Nanobody side chains at the surface of Cmr5

The target was Cmr5, a CRISPR type III-B protein from Campylobacterales: MSKARIEKYIPEAIKVLNASFSDGIIPKAYNGYISSFGASIVQSGLKPTLALFENKNAQTKEDKSYLSKLILKILPNTQGESLLYYVLENQAKEELLKEEIIDIAIALKLSIRTFKLKD

The starting binder was this nanobody: EVQLVESGGGLVQAGGSLRLFCAASGFTVSDYLIAWLRQAPGKRREWVALILTEGETFYAKSVKDRFTISRDNAKNTVSLQMNSLKPEDTAIYFCAKFHIGGDNPNLSWGQGTQVTVSS

The site was mostly helical. Target Ile6, Ile10, Pro11, Ile14, Ile106, Leu110 and Thr114 offered a largely nonpolar surface, accompanied by charged Lys3, Glu7, Lys8 and Arg113. The nanobody met it with all three binding loops (CDRs) and part of its framework. Numbering runs sequentially along each chain, without an antibody scheme.

All structures and binding outcomes here were predicted by computer, and none was measured. Each variant was compared with the parent, meaning the best design up to that point, and its changes were carried forward only if it improved on that parent.

Leu33→Tyr, in CDR1, weakened the modelled interaction. The leucine had rested against target Glu7 and Ile10, and with tyrosine the binder could not be placed reliably. The aromatic ring may have been too bulky for that space.

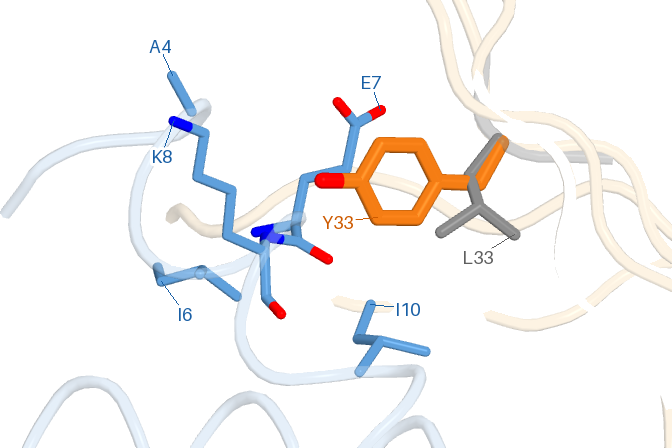
Leu33→Tyr laid onto the parent's pose near target Glu7 and Ile10, with the old side chain gray, the new one orange and target residues blue. Only one of the repeated predictions is pictured each time, with dashes for its possible hydrogen bonds; the text goes by what most predictions agree on, which may be fewer bonds.

Leu33→Asp also made the modelled interaction weaker, and no dependable binding geometry emerged. Aspartate is small, so bulk was an unlikely cause. It would instead have put a negative charge beside target Glu7 and taken a nonpolar partner from target Ile10.

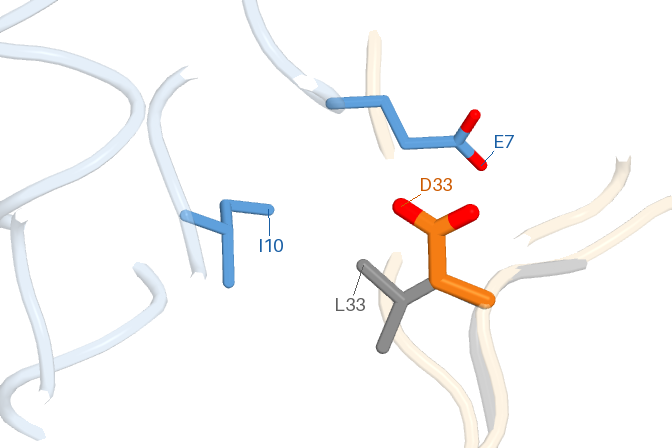
Leu33→Asp overlaid on the parent's pose, with target Glu7 and Ile10.

With Ile100→Glu, in CDR3, predicted binding weakened. The isoleucine had lain among target Lys3, Ile6, Glu7, Ile10 and Leu110. The variant's placement was uncertain, but burying a carboxylate among hydrophobic side chains, near another glutamate, would probably be costly.

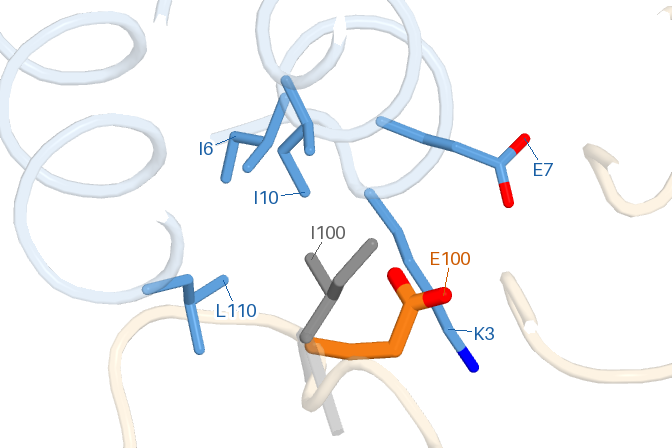
Ile100→Glu overlaid on the parent's pose, with target Lys3, Ile6, Glu7, Ile10 and Leu110.

Thr53→Ser, in CDR2, strengthened the modelled interaction and entered the parent. Serine kept both the backbone and side-chain hydrogen bonds to target Glu7 while giving up threonine's packing against it. Binder Leu33 gained a backbone hydrogen bond to the same glutamate, and binder Glu54 formed a salt bridge with target Lys8. Removing the methyl group may have let the loops settle more favorably.

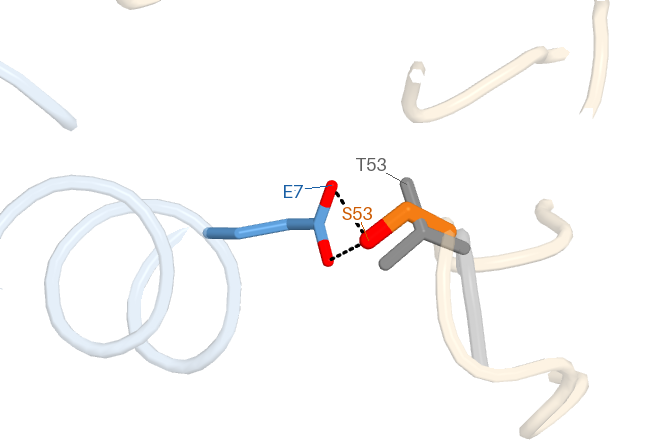
Thr53→Ser beside target Glu7.

Next door, Leu52→Tyr made the modelled interaction much weaker. The leucine had leaned on target Glu7, whereas the variant had no well-defined placement. A long, rigid ring may have disturbed the hydrogen bonding around that glutamate.

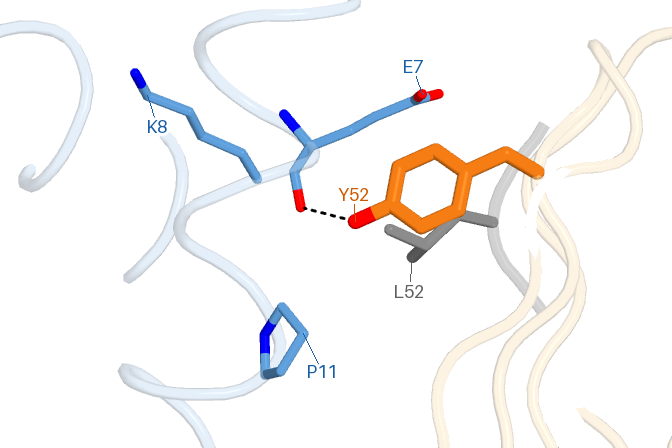
Leu52→Tyr with target Glu7, Lys8 and Pro11.

Phe98→Ile, in CDR3, greatly weakened predicted binding. Phenylalanine had spanned target Ile10, Leu110 and Thr114, and without it the complex could not be modelled with confidence. Since isoleucine is also hydrophobic, the ring's reach and flat shape probably mattered.

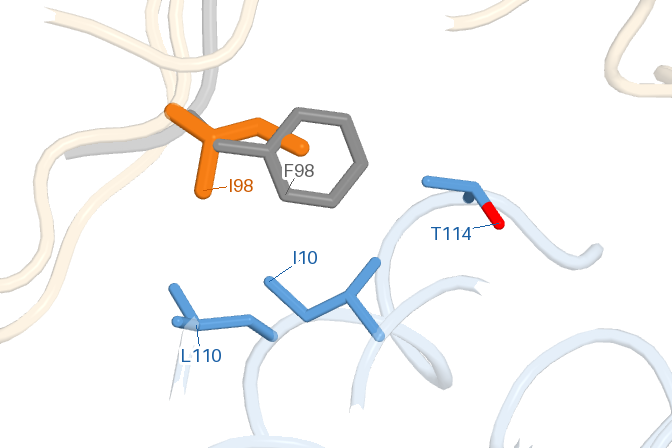
Phe98→Ile with target Ile10, Leu110 and Thr114.

After Leu33→Trp, the modelled interaction was far weaker. The parent's leucine had touched target Ile10 and Glu7, with a backbone hydrogen bond to the latter, and the variant found no convincing fit. Together with the tyrosine result, this suggested limited room at position 33.

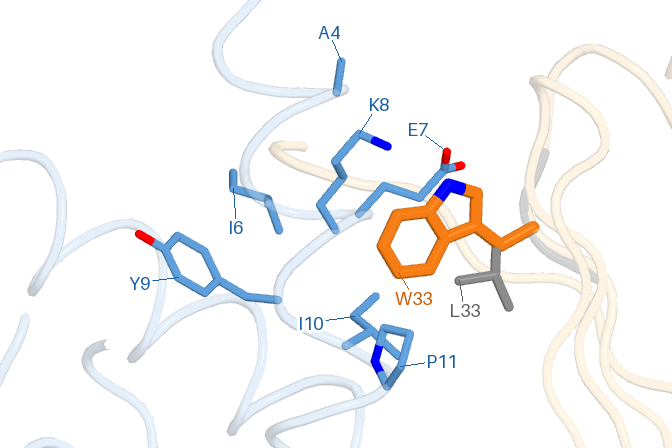
Leu33→Trp overlaid on the parent's pose, near target Glu7, Ile10 and their neighbors.

Leu107→Ile, in CDR3, gave a stronger modelled interaction and was retained. Both isomers lay against target Leu110 and Arg113. Elsewhere, target Lys8 gained packing from binder Leu52 and lost its salt bridge with binder Glu54. These contacts did not clearly explain the gain.

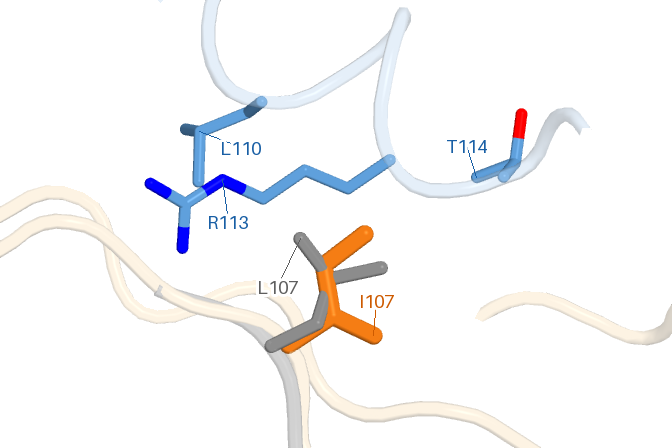
Leu107→Ile with target Leu110, Arg113 and Thr114.

Glu54→Ser, His99→Asn and Gly102→Arg together strengthened the modelled interaction, and all three passed into the parent. Binder positions 54 and 99 only grazed the target before and after. Where glycine had made no lasting contact, Arg102 formed salt bridges with target Glu99 and Asp103 and lay along target Ile102 and Ile106, though near the like charge of target Arg5. Binder Leu52 lost its packing with target Lys8, and binder Asn106 its hydrogen bond to target Arg113. The arginine was a plausible contributor, but it was not tested alone.

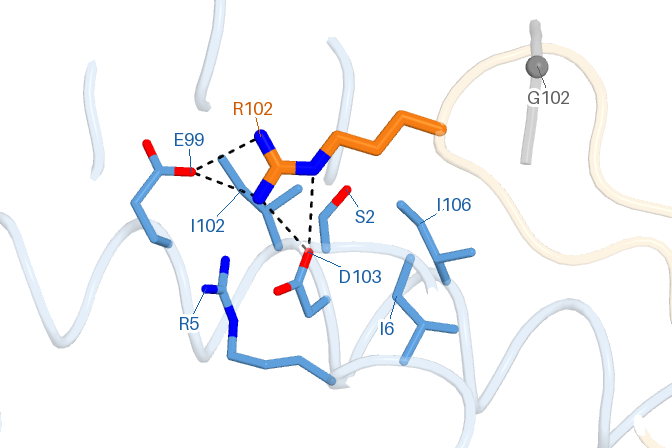
Gly102→Arg, with the earlier binder laid onto the new pose, near target Arg5, Glu99, Ile102, Asp103 and Ile106.

The combination of Leu33→Lys, Leu50→Glu and Gly101→Asp sharply weakened the modelled interaction, leaving the binder's position unresolved. Binder Leu33 had engaged target Glu7 and Ile10, binder Leu50 had covered target Pro11 and Ile14, and the glycine had been peripheral. Putting charges at two hydrophobic contacts probably hurt, although no single change could be blamed.

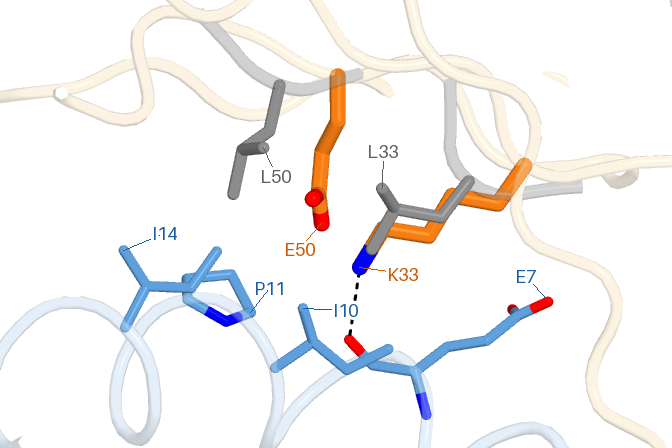
Leu33→Lys and Leu50→Glu with target Glu7, Ile10, Pro11 and Ile14.

Pairing Leu52→Lys with Ser53→Tyr made predicted binding much weaker. Both original residues had held target Glu7, one by packing and one by hydrogen bonds, and no reliable arrangement replaced theirs. Lysine could in principle pair with glutamate, but crowding by tyrosine or loss of the leucine may have outweighed any attraction.

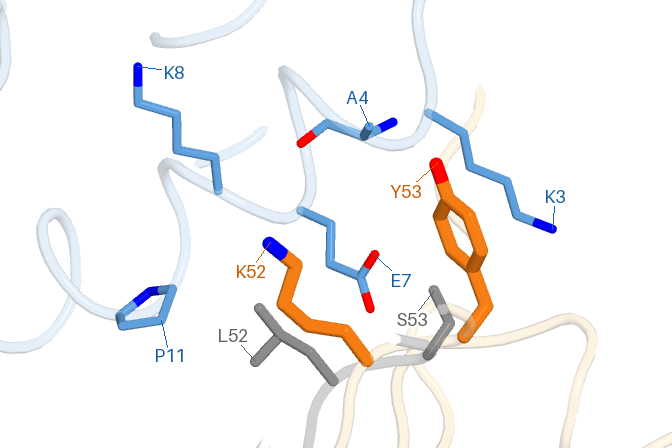
Leu52→Lys and Ser53→Tyr with target Lys3, Ala4, Glu7, Lys8 and Pro11.

With Tyr32→Gln and Gly101→Trp, the modelled interaction became weaker. Binder position 32 still only brushed target Lys3 and Glu7, and tryptophan found no steady partner where glycine had skimmed target Ile6 and Ile106. The cost may have been indirect: binder Leu33 lost its backbone hydrogen bond to target Glu7, and binder Arg102 lost its hold on target Glu99 and Ile102.

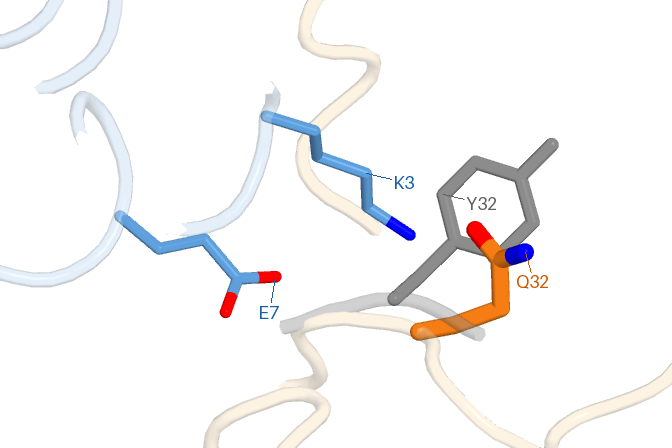
Tyr32→Gln with target Lys3 and Glu7.

Asn99→His, Gly101→Ala and Asn106→Pro, all in CDR3, left the modelled interaction far weaker. All three positions remained marginal to the interface. Binder Ile107 regained packing with target Arg113, but binder Ile100 lost target Ile10, and binder Arg102 parted from target Glu99 and Arg5. These shifts hardly explained so large a drop, though proline's restricted backbone may have altered the loop.

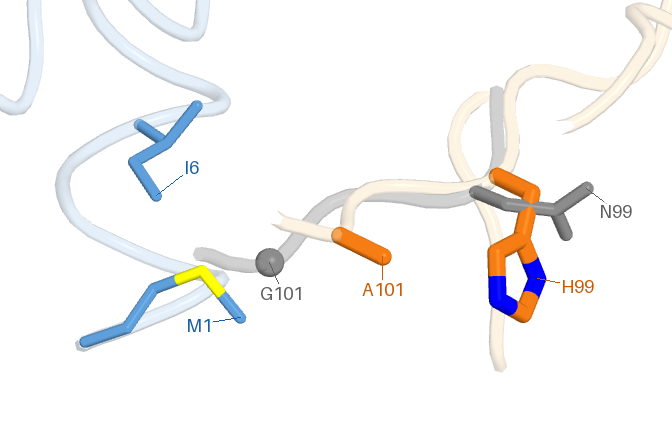
Gly101→Ala and Asn99→His with target Met1 and Ile6.

Ile107→Trp weakened predicted binding severely. Isoleucine had sat against target Leu110, and the tryptophan variant could not be positioned with any certainty. A space that accepted leucine and isoleucine was probably too tight for an indole ring.

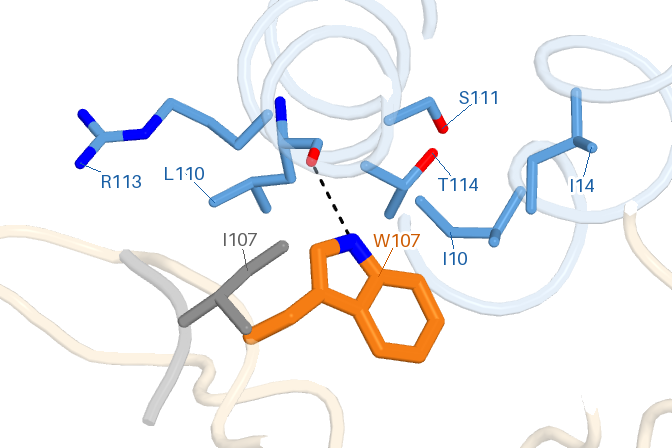
Ile107→Trp with target Leu110, Arg113, Thr114 and nearby residues.

Gly101→Tyr with Arg102→Lys left the modelled interaction about unchanged, so the parent stayed. Lysine lay against target Met1, which tyrosine merely grazed. The arginine's salt bridges and packing disappeared, as did its closeness to target Arg5. Binder Ile100 lost target Ile10, while binder Ile107 picked up target Arg113. The salt bridges thus seemed dispensable, or their loss was offset.

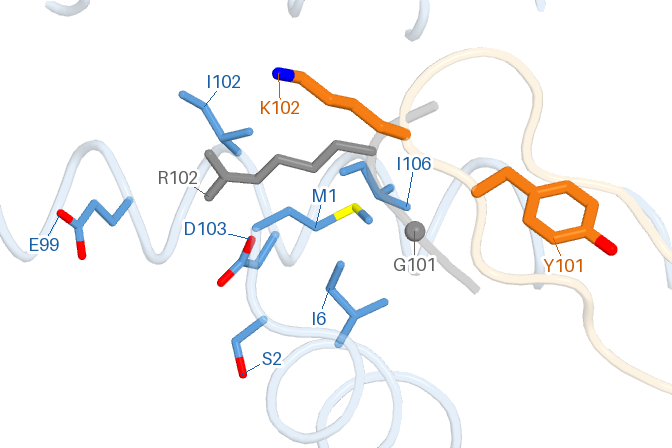
Arg102→Lys and Gly101→Tyr with target Met1, Glu99, Ile102, Asp103 and Ile106.

Leu33→Val with Gly101→Thr made the modelled interaction stronger, and both were kept. Valine still rested on target Glu7, but without leucine's backbone hydrogen bond or its contact with target Ile10. Threonine lightly touched target Met1 and Ile106. Binder Leu52 regained target Lys8, binder Ile100 lost target Ile10, and binder Arg102 left both target Glu99 and the repulsive Arg5. An easier fit or less repulsion may have helped, but the contacts gave no clear answer and the two changes were not separated.

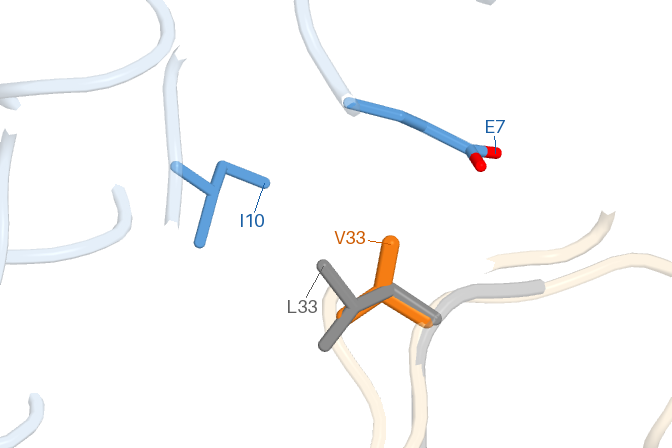
Leu33→Val with target Glu7 and Ile10.

That variant was the best overall, with predicted binding far stronger than at the start and a confidently modelled interface. It carried Leu33→Val, Thr53→Ser, Glu54→Ser, His99→Asn, Gly101→Thr, Gly102→Arg and Leu107→Ile.

Its sequence was: EVQLVESGGGLVQAGGSLRLFCAASGFTVSDYVIAWLRQAPGKRREWVALILSSGETFYAKSVKDRFTISRDNAKNTVSLQMNSLKPEDTAIYFCAKFNITRDNPNISWGQGTQVTVSS

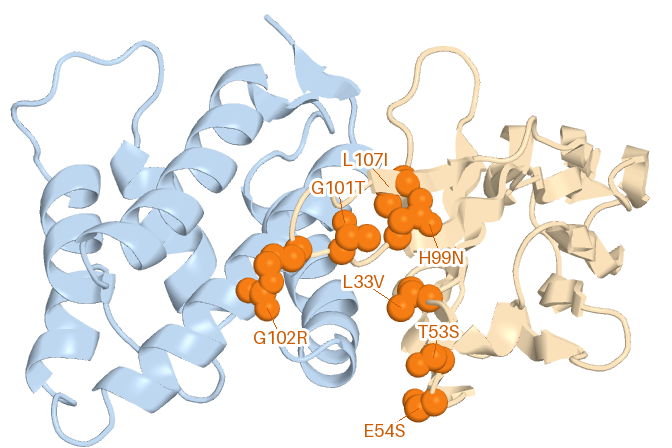
The final complex, with the target pale blue, the binder pale orange and side chains that differ from the start as orange spheres.

The predictions favored a closely fitted hydrophobic center: an aromatic binder Phe98 over target Ile10, Leu110 and Thr114, a nonpolar Ile100 against target Ile6 and Leu110, and a branched Ile107 beside target Leu110 and Arg113. Binder Trp47, Leu50 and Phe58 covered target Pro11 and Ile14, and binder Arg44 hydrogen-bonded to target Asn18 and Ser22, although none of these was tested individually.

Around target Glu7, the favored binder had a compact aliphatic residue at 33, leucine at 52 and a small hydrogen-bonding serine at 53. Binder positions 101 and 102 appeared more flexible in their needs, with Arg102 ending up against target Met1. The predictions argued against large rings at binder positions 33, 52 and 107, against acidic residues at 33 and 100, and against giving up the ring at 98. Charge at 50, tyrosine at 53 and proline at 106 were also suspect, though seen only alongside other changes.